# Substitutions in an antibody Fv against a DUF5615 domain-containing protein

Target, a DUF5615 domain-containing protein from Pseudomonadota: MTESSRPAWLLDENFPEPAVAHLRASGWDVLAISDTHAALDDADVLSLALDEHRWLATFDRDFGDLIFHQKLPPPPLTLLLRVTSYGPEEPAQWIEQLFDQGQLHLGCFHIFDGRTVRRRPQVRVLG

Starting Fv, numbered sequentially along each chain: VH: EVQLVQSGAEVKKPGASVKVSCKASGYTFTSHSMHWVRQAPGQGLEWIGYIKPSNGRATYRRKFQGRVTMTADTSTSTVYMELSSLRSEDTAVYYCARVNEGGPRASLDYWGQGTLVTVSS VL: DVQVTQSPSSLSASVGDRVTITCRSSQSPLSKYSKRYASWYLHKPGKAPQLLIYETSKLASGVPDRFSGSGSGTDFTLTISSLQPEDFATYYCQQIDRIFLTFGQGTKVEIK

Computed backbone of the complex, before any changes:
């Protein structure tokens, strides 16, 4: 991932409005599910992220099950934020921090706990 | 009474841009998203996208991504749709329409009168 | 993209006839918990479209009860029980594909 190319994001419905606004004010291309007219289940959110070529950011652990156990086609990158207490702009700051630090690897499912990020390949042996 | 009043007809050359306005009255402007739909001559209705006036955010059908921009002015209760790089196939009547409610049940309950945009050499 | 196809594309009918129009999407819901809905609109030349049916079967305000809607999944139906002179128009169905609204191609109902 080069620094001159910023990914487009899909943010699930749980992202705080101030975090969505922060990312947009910083020039990120963001699609927030909270801004849509549709109530989407997680499978629809996943398929939308894939079809729109967007990196998925979510607080919902269920996306891991969809990708690894149910084997639905994954988006280019998934970021699971496993943090339960945070200020309203912190999710945006985490996304920017992790991106700027080179911690977000294409093709991986990431879990961020507020301090460290762990990652696992989403697509390993699909022919 | 809910009313959506659109700007008048436009004639444009290929490559130009057009900006159509839709002034809303009779309801709380920020409580409903505004959608845009067009109908080319002899064709059916084609959904373009929508904007949420409460936060100014828009979603567009992929076909229009990069050529369409929607904005809202809450002080005048007006939404705008701008379409750039016009082609002859963009000739159509453009409608604004209010959504009745968000979610999978969304329907367009009130419509503007339409704005004819003609793109010709 | 999901395609929404109406049948028939046109029909001729007389006042008093029962008219049935169908609307089908090309793609089933991705999840067994995703329920799909359809809306129906009436459109006459020179006028804005008018909402007739929302949430598959609910009548919009001021719409006469000769209009009814039904269906589920990918298949939906608009029925006009006894066609009136003001009902000669083009009818559009609308479904939702995730965040995108999609209209059918329309069904023109003409006087016989």
């Amino acid at each position: 991932m080069t620094e001159s190319s910023r990914p487009a994001w899909l943010l699930d419905e749980n992202f705080p409005e101030p975090a969505v606004a922060h990312l947009r004010a910083s020039g990120w291309d963001v699609l927030a599910i909270s801004d849509t007219h549709a109530a989407l289940d997680d499978a629809d959110v996943l398929s939308l992220a894939l079809d729109e070529h967007r990196w998925l950011a979510t607080f919902d652990r269920d996306f891991g099950d969809l990708i690894f156990h149910q084997k639905l086609p994954p988006p280019p990158l998934t970021l699971l934020l496993r943090v339960t207490s945070y200020g309203p702009e912190e999710p945006a700051q985490w996304i920017e921090q992790l991106f700027d630090q080179g911690q977000l690897h294409l093709g991986c499912f990431h879990i961020f706990d507020g301090r460290t990020v762990r990652r696992r390949p989403q697509v390993r042996v699909l022919g | 009474e809910v009313q959506l009043v659109q700007s008048g007809a436009e004639v444009k050359k290929p490559g130009a841009s057009v900006k159509v306005s839709c002034k809303a009255s009779g309801y709380t402007f920020t409580s409903h998203s505004m959608h845009w739909v067009r109908q080319a001559p002899g064709q059916g209705l084609e959904w373009i996208g929508y904007i949420k006036p409460s936060n100014g955010r828009a979603t567009y059908r992929r076909k229009f991504q990069g050529r369409v921009t929607m904005t809202a002015d809450t002080s005048t209760s007006t939404v705008y749709m701008e379409l750039s790089s016009l082609r002859s196939e963009d000739t159509a009547v453009y409608y604004c329409a209010r959504v009745n409610e968000g979610g999978p049940r969304a329907s367009l309950d009130y419509w503007g009168q339409g704005t004819l945009v003609t793109v010709s050499s | 993209d999901v395609q929404v196809t109406q049948s028939p594309s046109s029909l001729s009918a007389s006042v008093g006839d029962r008219v049935t129009i169908t609307c089908r999407s090309s793609q089933s819901p991705l999840s067994k918990y995703s329920k799909r809905y359809a809306s129906w609109y009436l459109h006459k030349p020179g006028k804005a479209p008018q909402l007739l049916i929302y949430e598959t079967s609910k009548l919009a305000s001021g719409v006469p009860d000769r209009f009814s809607g039904s269906g589920s999944g990918t298949d939906f139906t608009l029925t006009i029980s006894s066609l009136q002179p003001e009902d000669f128009a083009t009818y559009y169905c609308q479904q939702i594909d995730r965040i995108f609204l999609t209209f059918g191609q329309g069904t023109k109902v003409e006087i016989k």

All structures and changes in binding described here were predicted by computation, and none was measured.

Mutant 1. Heavy-chain Asn55His with light-chain Ile99Leu/Phe100Thr was predicted to bind more weakly than the starting design, which remained the incumbent. Heavy-chain Asn55 had hydrogen-bonded to target Asp35. Light-chain Ile99 had rested against target Leu31, Thr36 and Leu48, and its neighbour Phe100 also covered Leu48. The mutant could not be placed reliably on the target, so its contacts were unknown, and the loss could not be assigned to one substitution.

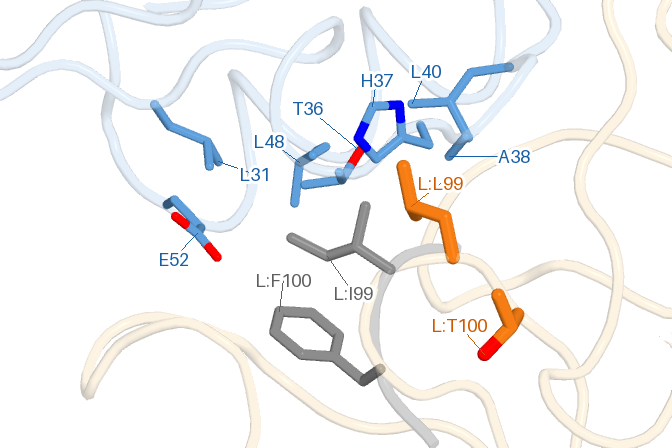
Light-chain Ile99Leu/Phe100Thr near target Leu31, Thr36 and Leu48, with old side chains gray, new ones orange and target residues blue. The close-ups each come from a single predicted structure, whose polar contacts are dashed; a bond that most other predictions lack is treated as absent in the text.

Mutant 2. Light-chain Ile99Leu alone came out behind the incumbent in the prediction. Besides its nonpolar contacts, this CDR-L3 isoleucine had made a backbone hydrogen bond to target His37. No dependable binding geometry emerged with leucine. Since the two side chains are equal in size and similarly hydrophobic, the beta-branched shape of isoleucine probably mattered.

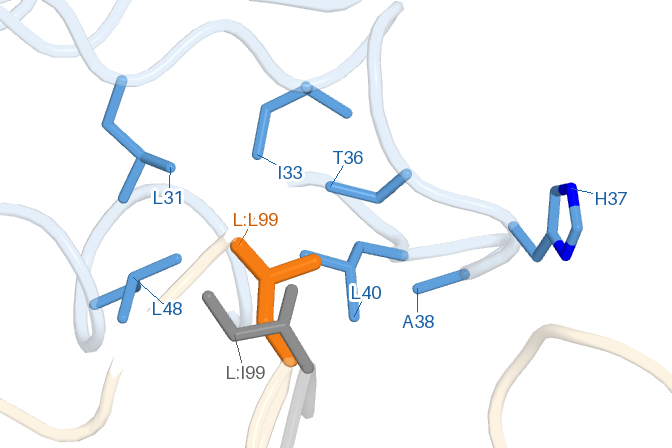
Light-chain Ile99Leu among target Leu31, Thr36, His37 and Leu48.

Mutant 3. For heavy-chain Gly103Ile with light-chain Ser34Tyr/Phe100Asn, the prediction was weaker binding. Heavy-chain Gly103 had shared a backbone hydrogen bond with target His37, light-chain Ser34 had hydrogen-bonded to target Asp41 and Asp44, and light-chain Phe100 had covered target Leu48. Added bulk at the two small residues or loss of the aromatic ring could have been responsible, but the modelled complex was too uncertain to tell.

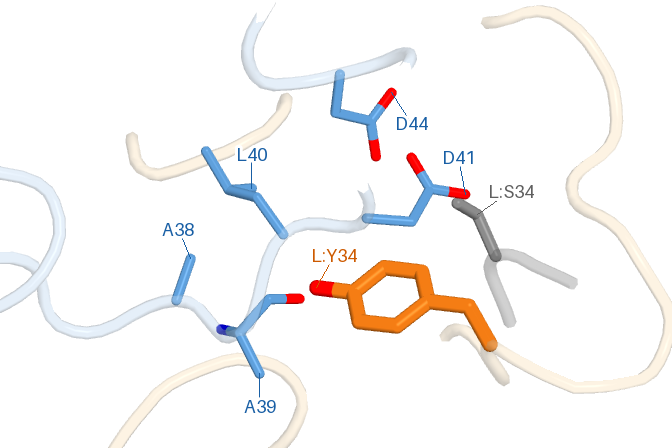
Light-chain Ser34Tyr overlaid on the incumbent's pose, near target Asp41 and Asp44.

Mutant 4. Light-chain Ser34Arg, in CDR-L1, was predicted to bind more weakly. A positive charge might seem suited to target Asp41 and Asp44, the serine's partners, yet the mutant had no well-defined placement. The site may have had room only for a small hydrogen-bond donor.

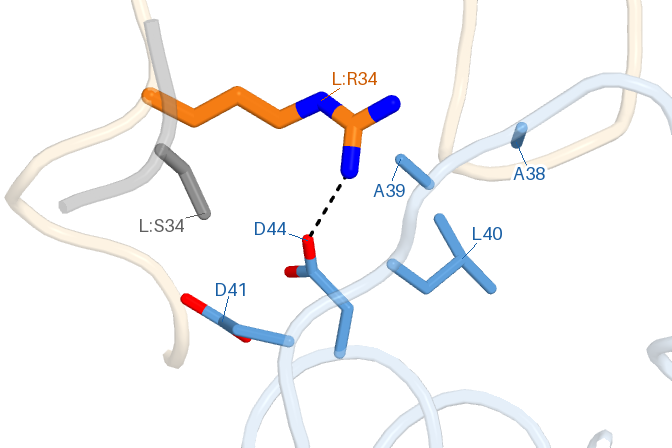
Light-chain Ser34Arg beside target Leu40, Asp41 and Asp44.

Mutant 5. Heavy-chain Gly102Tyr came out about level with the incumbent in the prediction and was not kept. The CDR-H3 glycine had only grazed target His37, whereas tyrosine lay against it. The position apparently accepted a large ring, though the added contact brought no clear benefit.

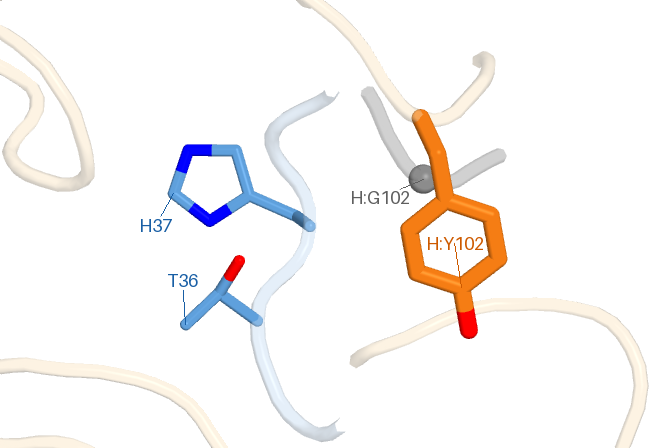
Heavy-chain Gly102Tyr next to target Thr36 and His37.

Mutant 6. With light-chain Arg98Tyr, the design fell behind in the prediction. This CDR-L3 arginine had stretched across target Leu40, Asp44 and Leu48, hydrogen-bonded to the side chain and backbone of Ser47, and formed a salt bridge with Asp51. The tyrosine's contacts could not be established, but a rigid, neutral ring was unlikely to reproduce that combination along the acidic helix.

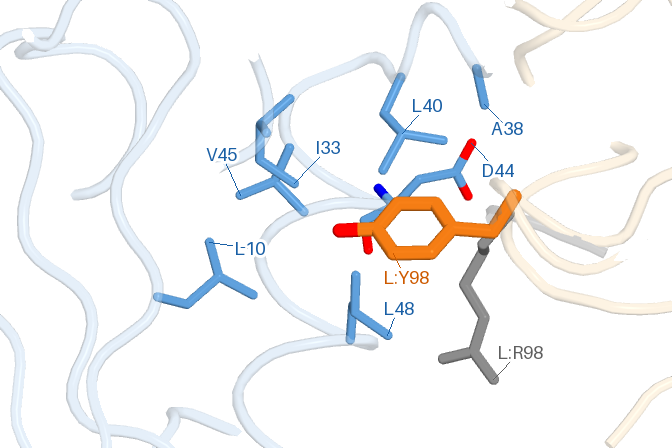
Light-chain Arg98Tyr superimposed on the incumbent's pose, with target Leu40, Asp44 and Leu48.

Mutant 7. Heavy-chain Pro104Lys with light-chain Arg98Gly/Phe100Tyr was predicted to bind more weakly. Heavy-chain Pro104 had hardly reached target Ala39, and light-chain Phe100 had leaned on target Leu48. Removing the light-chain Arg98 side chain, and with it the salt bridge, was a plausible cause, although the substitutions were not separated and no trustworthy complex was obtained.

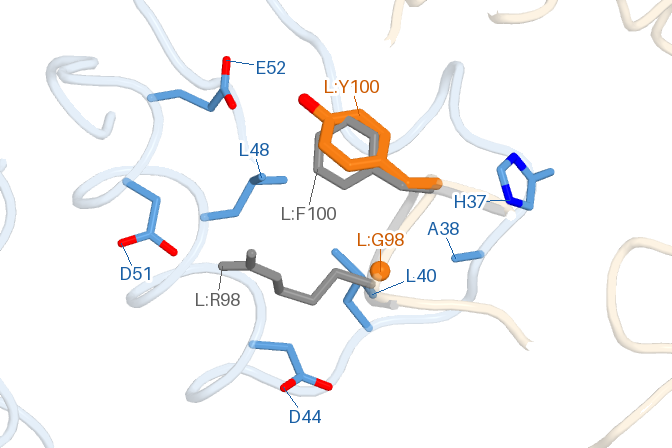
Light-chain Arg98Gly/Phe100Tyr overlaid on the incumbent's pose, near target Asp44, Leu48 and Asp51.

Mutant 8. Light-chain Leu101Arg came out behind in the prediction. The leucine, in CDR-L3, had sat against target His37, a loop residue contacted by both antibody chains. Where the arginine would lie remained unclear, but a long, charged side chain presumably suited that shared site less well than a nonpolar one.

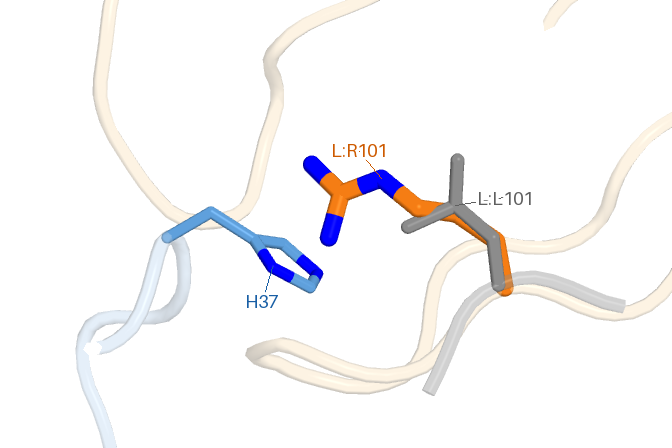
Light-chain Leu101Arg placed on the incumbent's pose, beside target His37.

Mutant 9. Heavy-chain Arg57His was predicted to bind far more tightly and became the incumbent. The CDR-H2 arginine had formed salt bridges with target Glu17 and Asp35, but had also brought its positive charge close to target Arg24. Histidine, shorter and mostly neutral, hydrogen-bonded to Arg24 and stayed packed against it and Asp35. Relief of the repulsion may have outweighed the lost salt bridges. Elsewhere, heavy-chain Val99 gained contact with target His37, and heavy-chain Arg62 lost its hydrogen bond to the backbone of target Asp51.

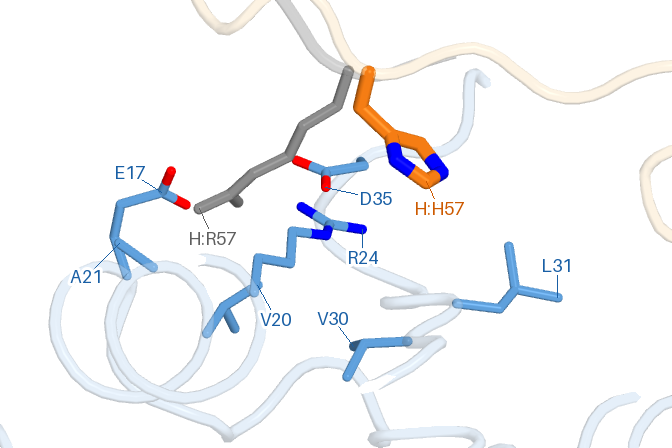
Heavy-chain Arg57His among target Glu17, Val20, Arg24 and Asp35.

Mutant 10. Heavy-chain Ser33Leu came out ahead in the prediction and was carried forward alongside Arg57His. The CDR-H1 serine had made no lasting contact, while leucine reached target His37, probably filling space beside its ring. The gain came despite heavy-chain Val99 and Pro104 losing their packing against target His37 and Ala39, respectively.

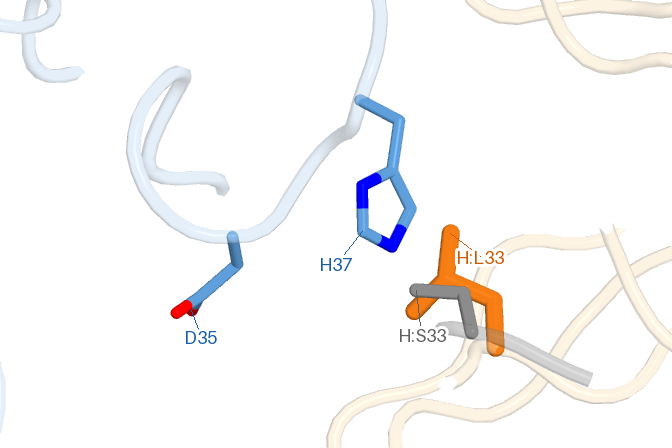
Heavy-chain Ser33Leu near target Asp35 and His37.

Mutant 11. Heavy-chain Leu33Asn with light-chain Arg98Asp/Phe100His fell far behind the new incumbent in the prediction. Polar residues replaced heavy-chain Leu33 and light-chain Phe100, which had covered target His37 and Leu48, and the salt-bridge partner of target Asp51 had its charge reversed. Repulsion from the acidic helix may have compounded poorer packing, but the structure was too doubtful to confirm either.

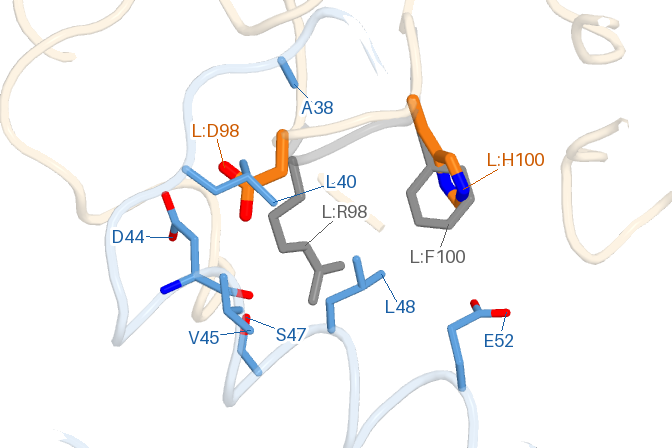
Light-chain Arg98Asp/Phe100His superimposed on the incumbent's pose, with target Asp44, Ser47 and Leu48.

Mutant 12. Heavy-chain His57Ile with light-chain Ser31Lys/Arg98Ser was predicted to bind much more weakly. Heavy-chain Ile57 kept the packing against target Arg24 and Asp35 but lacked the hydrogen bond. Light-chain Ser98 touched target Leu48 and bonded to the backbone of Asp44, without arginine's links to Ser47 and Asp51. Light-chain Lys31, replacing a serine that had scarcely met the target, formed its own salt bridge with Asp51. That evidently did not compensate, and the Fv shifted, bringing light-chain Asp97 near the like charge of target Asp51.

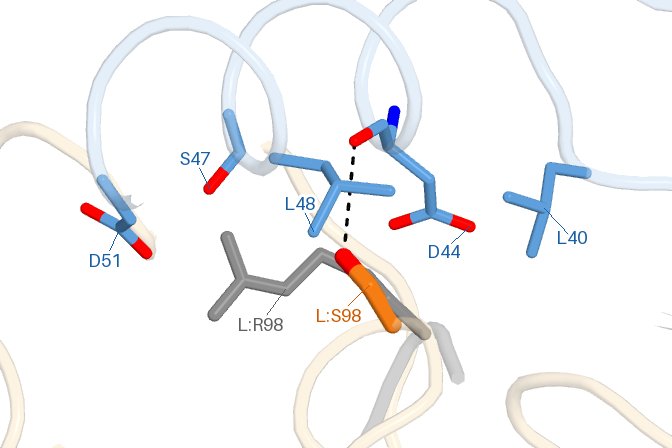
Light-chain Arg98Ser facing target Asp44, Ser47, Leu48 and Asp51.

Mutant 13. Heavy-chain Gly103Ser/Ala106Pro with light-chain Leu30Met was predicted to bind more tightly, and all three substitutions entered the incumbent. Light-chain Leu30 had only brushed target Ser47 and Leu72, whereas the longer, flexible methionine settled against both, as well as Ala43 and Pro73. Neither heavy-chain position had held a steady contact in the previous incumbent. Now Ser103 made a backbone hydrogen bond to target His37, and Pro106 met target Ala38. Nearby, heavy-chain Val99 regained contact with target His37, and heavy-chain Asn100 and Pro104 added backbone hydrogen bonds to target His37 and Ala39, respectively. A better-ordered CDR-H3 and fuller CDR-L1 packing may both have helped, but no substitution was tested alone.

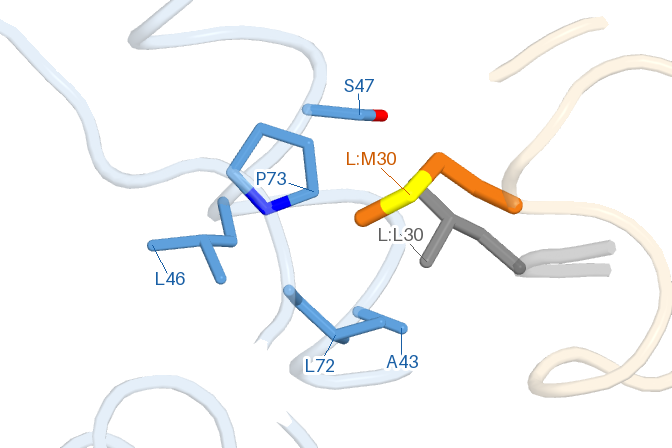
Light-chain Leu30Met among target Ala43, Ser47, Leu72 and Pro73.

Mutant 14. For heavy-chain Pro106Met with light-chain Ser34Tyr/Arg98Tyr, much weaker binding was predicted. Heavy-chain Met106 traded the proline's contact with target Ala38 for a glancing one with Thr36. Light-chain Tyr34 lay against target Asp44 without serine's hydrogen bond, and light-chain Tyr98 kept a bond to target Ser47 but had no salt bridge. The Fv moved, and heavy-chain Val99 and Asn100 lost hold of target His37, suggesting that the cost spread beyond the substituted sites.

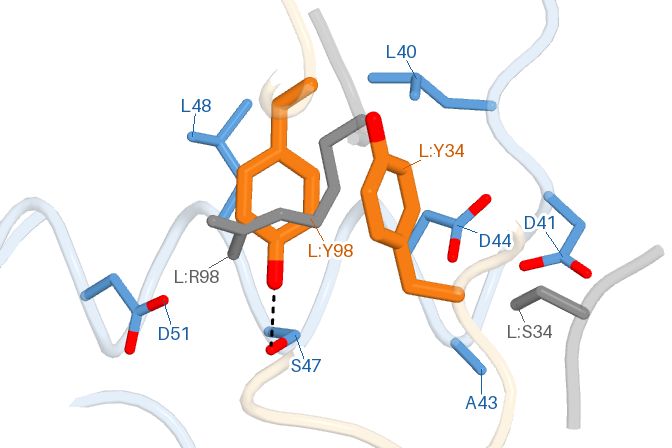
Light-chain Ser34Tyr/Arg98Tyr near target Asp41, Asp44, Ser47 and Asp51.

Mutant 15. Light-chain Arg98Asn on its own came out far behind in the prediction. Asparagine packed against target Asp44 and Leu48, but the hydrogen bonds to Ser47, the salt bridge with Asp51 and the contact with Leu40 were gone. As with tyrosine, this suggested that the position depended on arginine's combination of reach and charge.

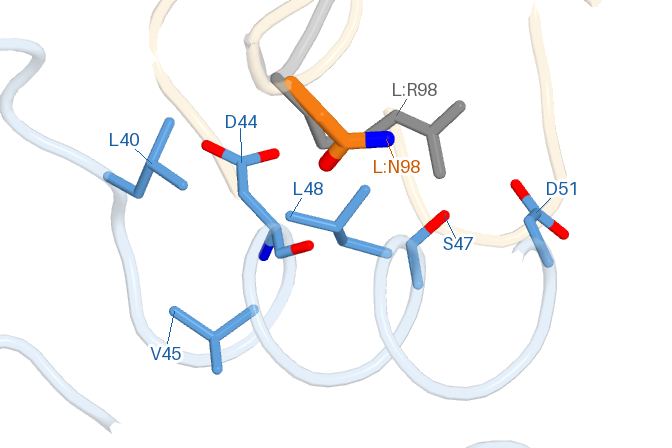
Light-chain Arg98Asn beside target Asp44, Ser47, Leu48 and Asp51.

Mutant 16. Heavy-chain Lys52Thr was predicted to bind more weakly. The CDR-H2 lysine had packed against target Asp35 and formed a salt bridge with it, while threonine only hydrogen-bonded to its backbone. Heavy-chain His57 also lost contact with Asp35, and target His37 gained a bond to heavy-chain Glu101 but parted from Val99 and Asn100. Loss of the charge pair was a likely cause.

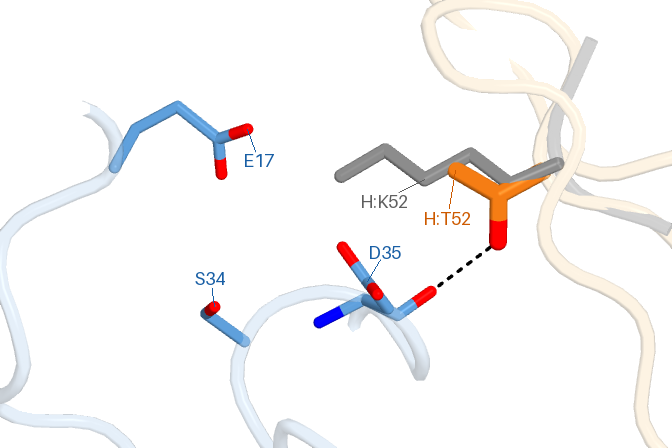
Heavy-chain Lys52Thr near target Glu17, Ser34 and Asp35.

The best design overall was mutant 13, which carried heavy-chain Ser33Leu/Arg57His/Gly103Ser/Ala106Pro and light-chain Leu30Met. It was predicted to bind far more tightly than the starting design, and its interface was modelled with confidence.

Final sequence: VH: EVQLVQSGAEVKKPGASVKVSCKASGYTFTSHLMHWVRQAPGQGLEWIGYIKPSNGHATYRRKFQGRVTMTADTSTSTVYMELSSLRSEDTAVYYCARVNEGSPRPSLDYWGQGTLVTVSS VL: DVQVTQSPSSLSASVGDRVTITCRSSQSPMSKYSKRYASWYLHKPGKAPQLLIYETSKLASGVPDRFSGSGSGTDFTLTISSLQPEDFATYYCQQIDRIFLTFGQGTKVEIK

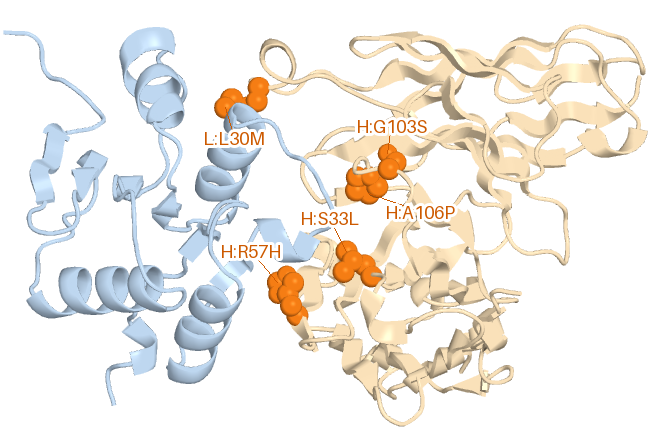
The whole final complex, with the target pale blue, the Fv pale orange and side chains that differ from the start as orange spheres.

Along the target helix bearing Asp44, Ser47, Leu48 and Asp51, the predictions favored arginine at light-chain 98, a small hydrogen-bonding serine at light-chain 34 and beta-branched isoleucine at light-chain 99. Light-chain Phe100 covered target Leu48, though it was only ever replaced in combinations. Around target Arg24 and Asp35, they favored a positive lysine at heavy-chain 52 and a mostly neutral, hydrogen-bonding histidine at heavy-chain 57. Target His37 was best served by nonpolar packing from leucines at heavy-chain 33 and light-chain 101. Heavy-chain Ser103 and Pro106 and light-chain Met30 were favored as a set, engaging the target loop from His37 to Ala39 and the patch around Leu72.

The predictions weighed against every tested replacement of light-chain Arg98, against bulk at light-chain 34, and against arginine at light-chain 101 or heavy-chain 57. Although the site was rich in acidic residues, positive charge appeared to help only where the side chain fitted and stayed clear of target Arg24.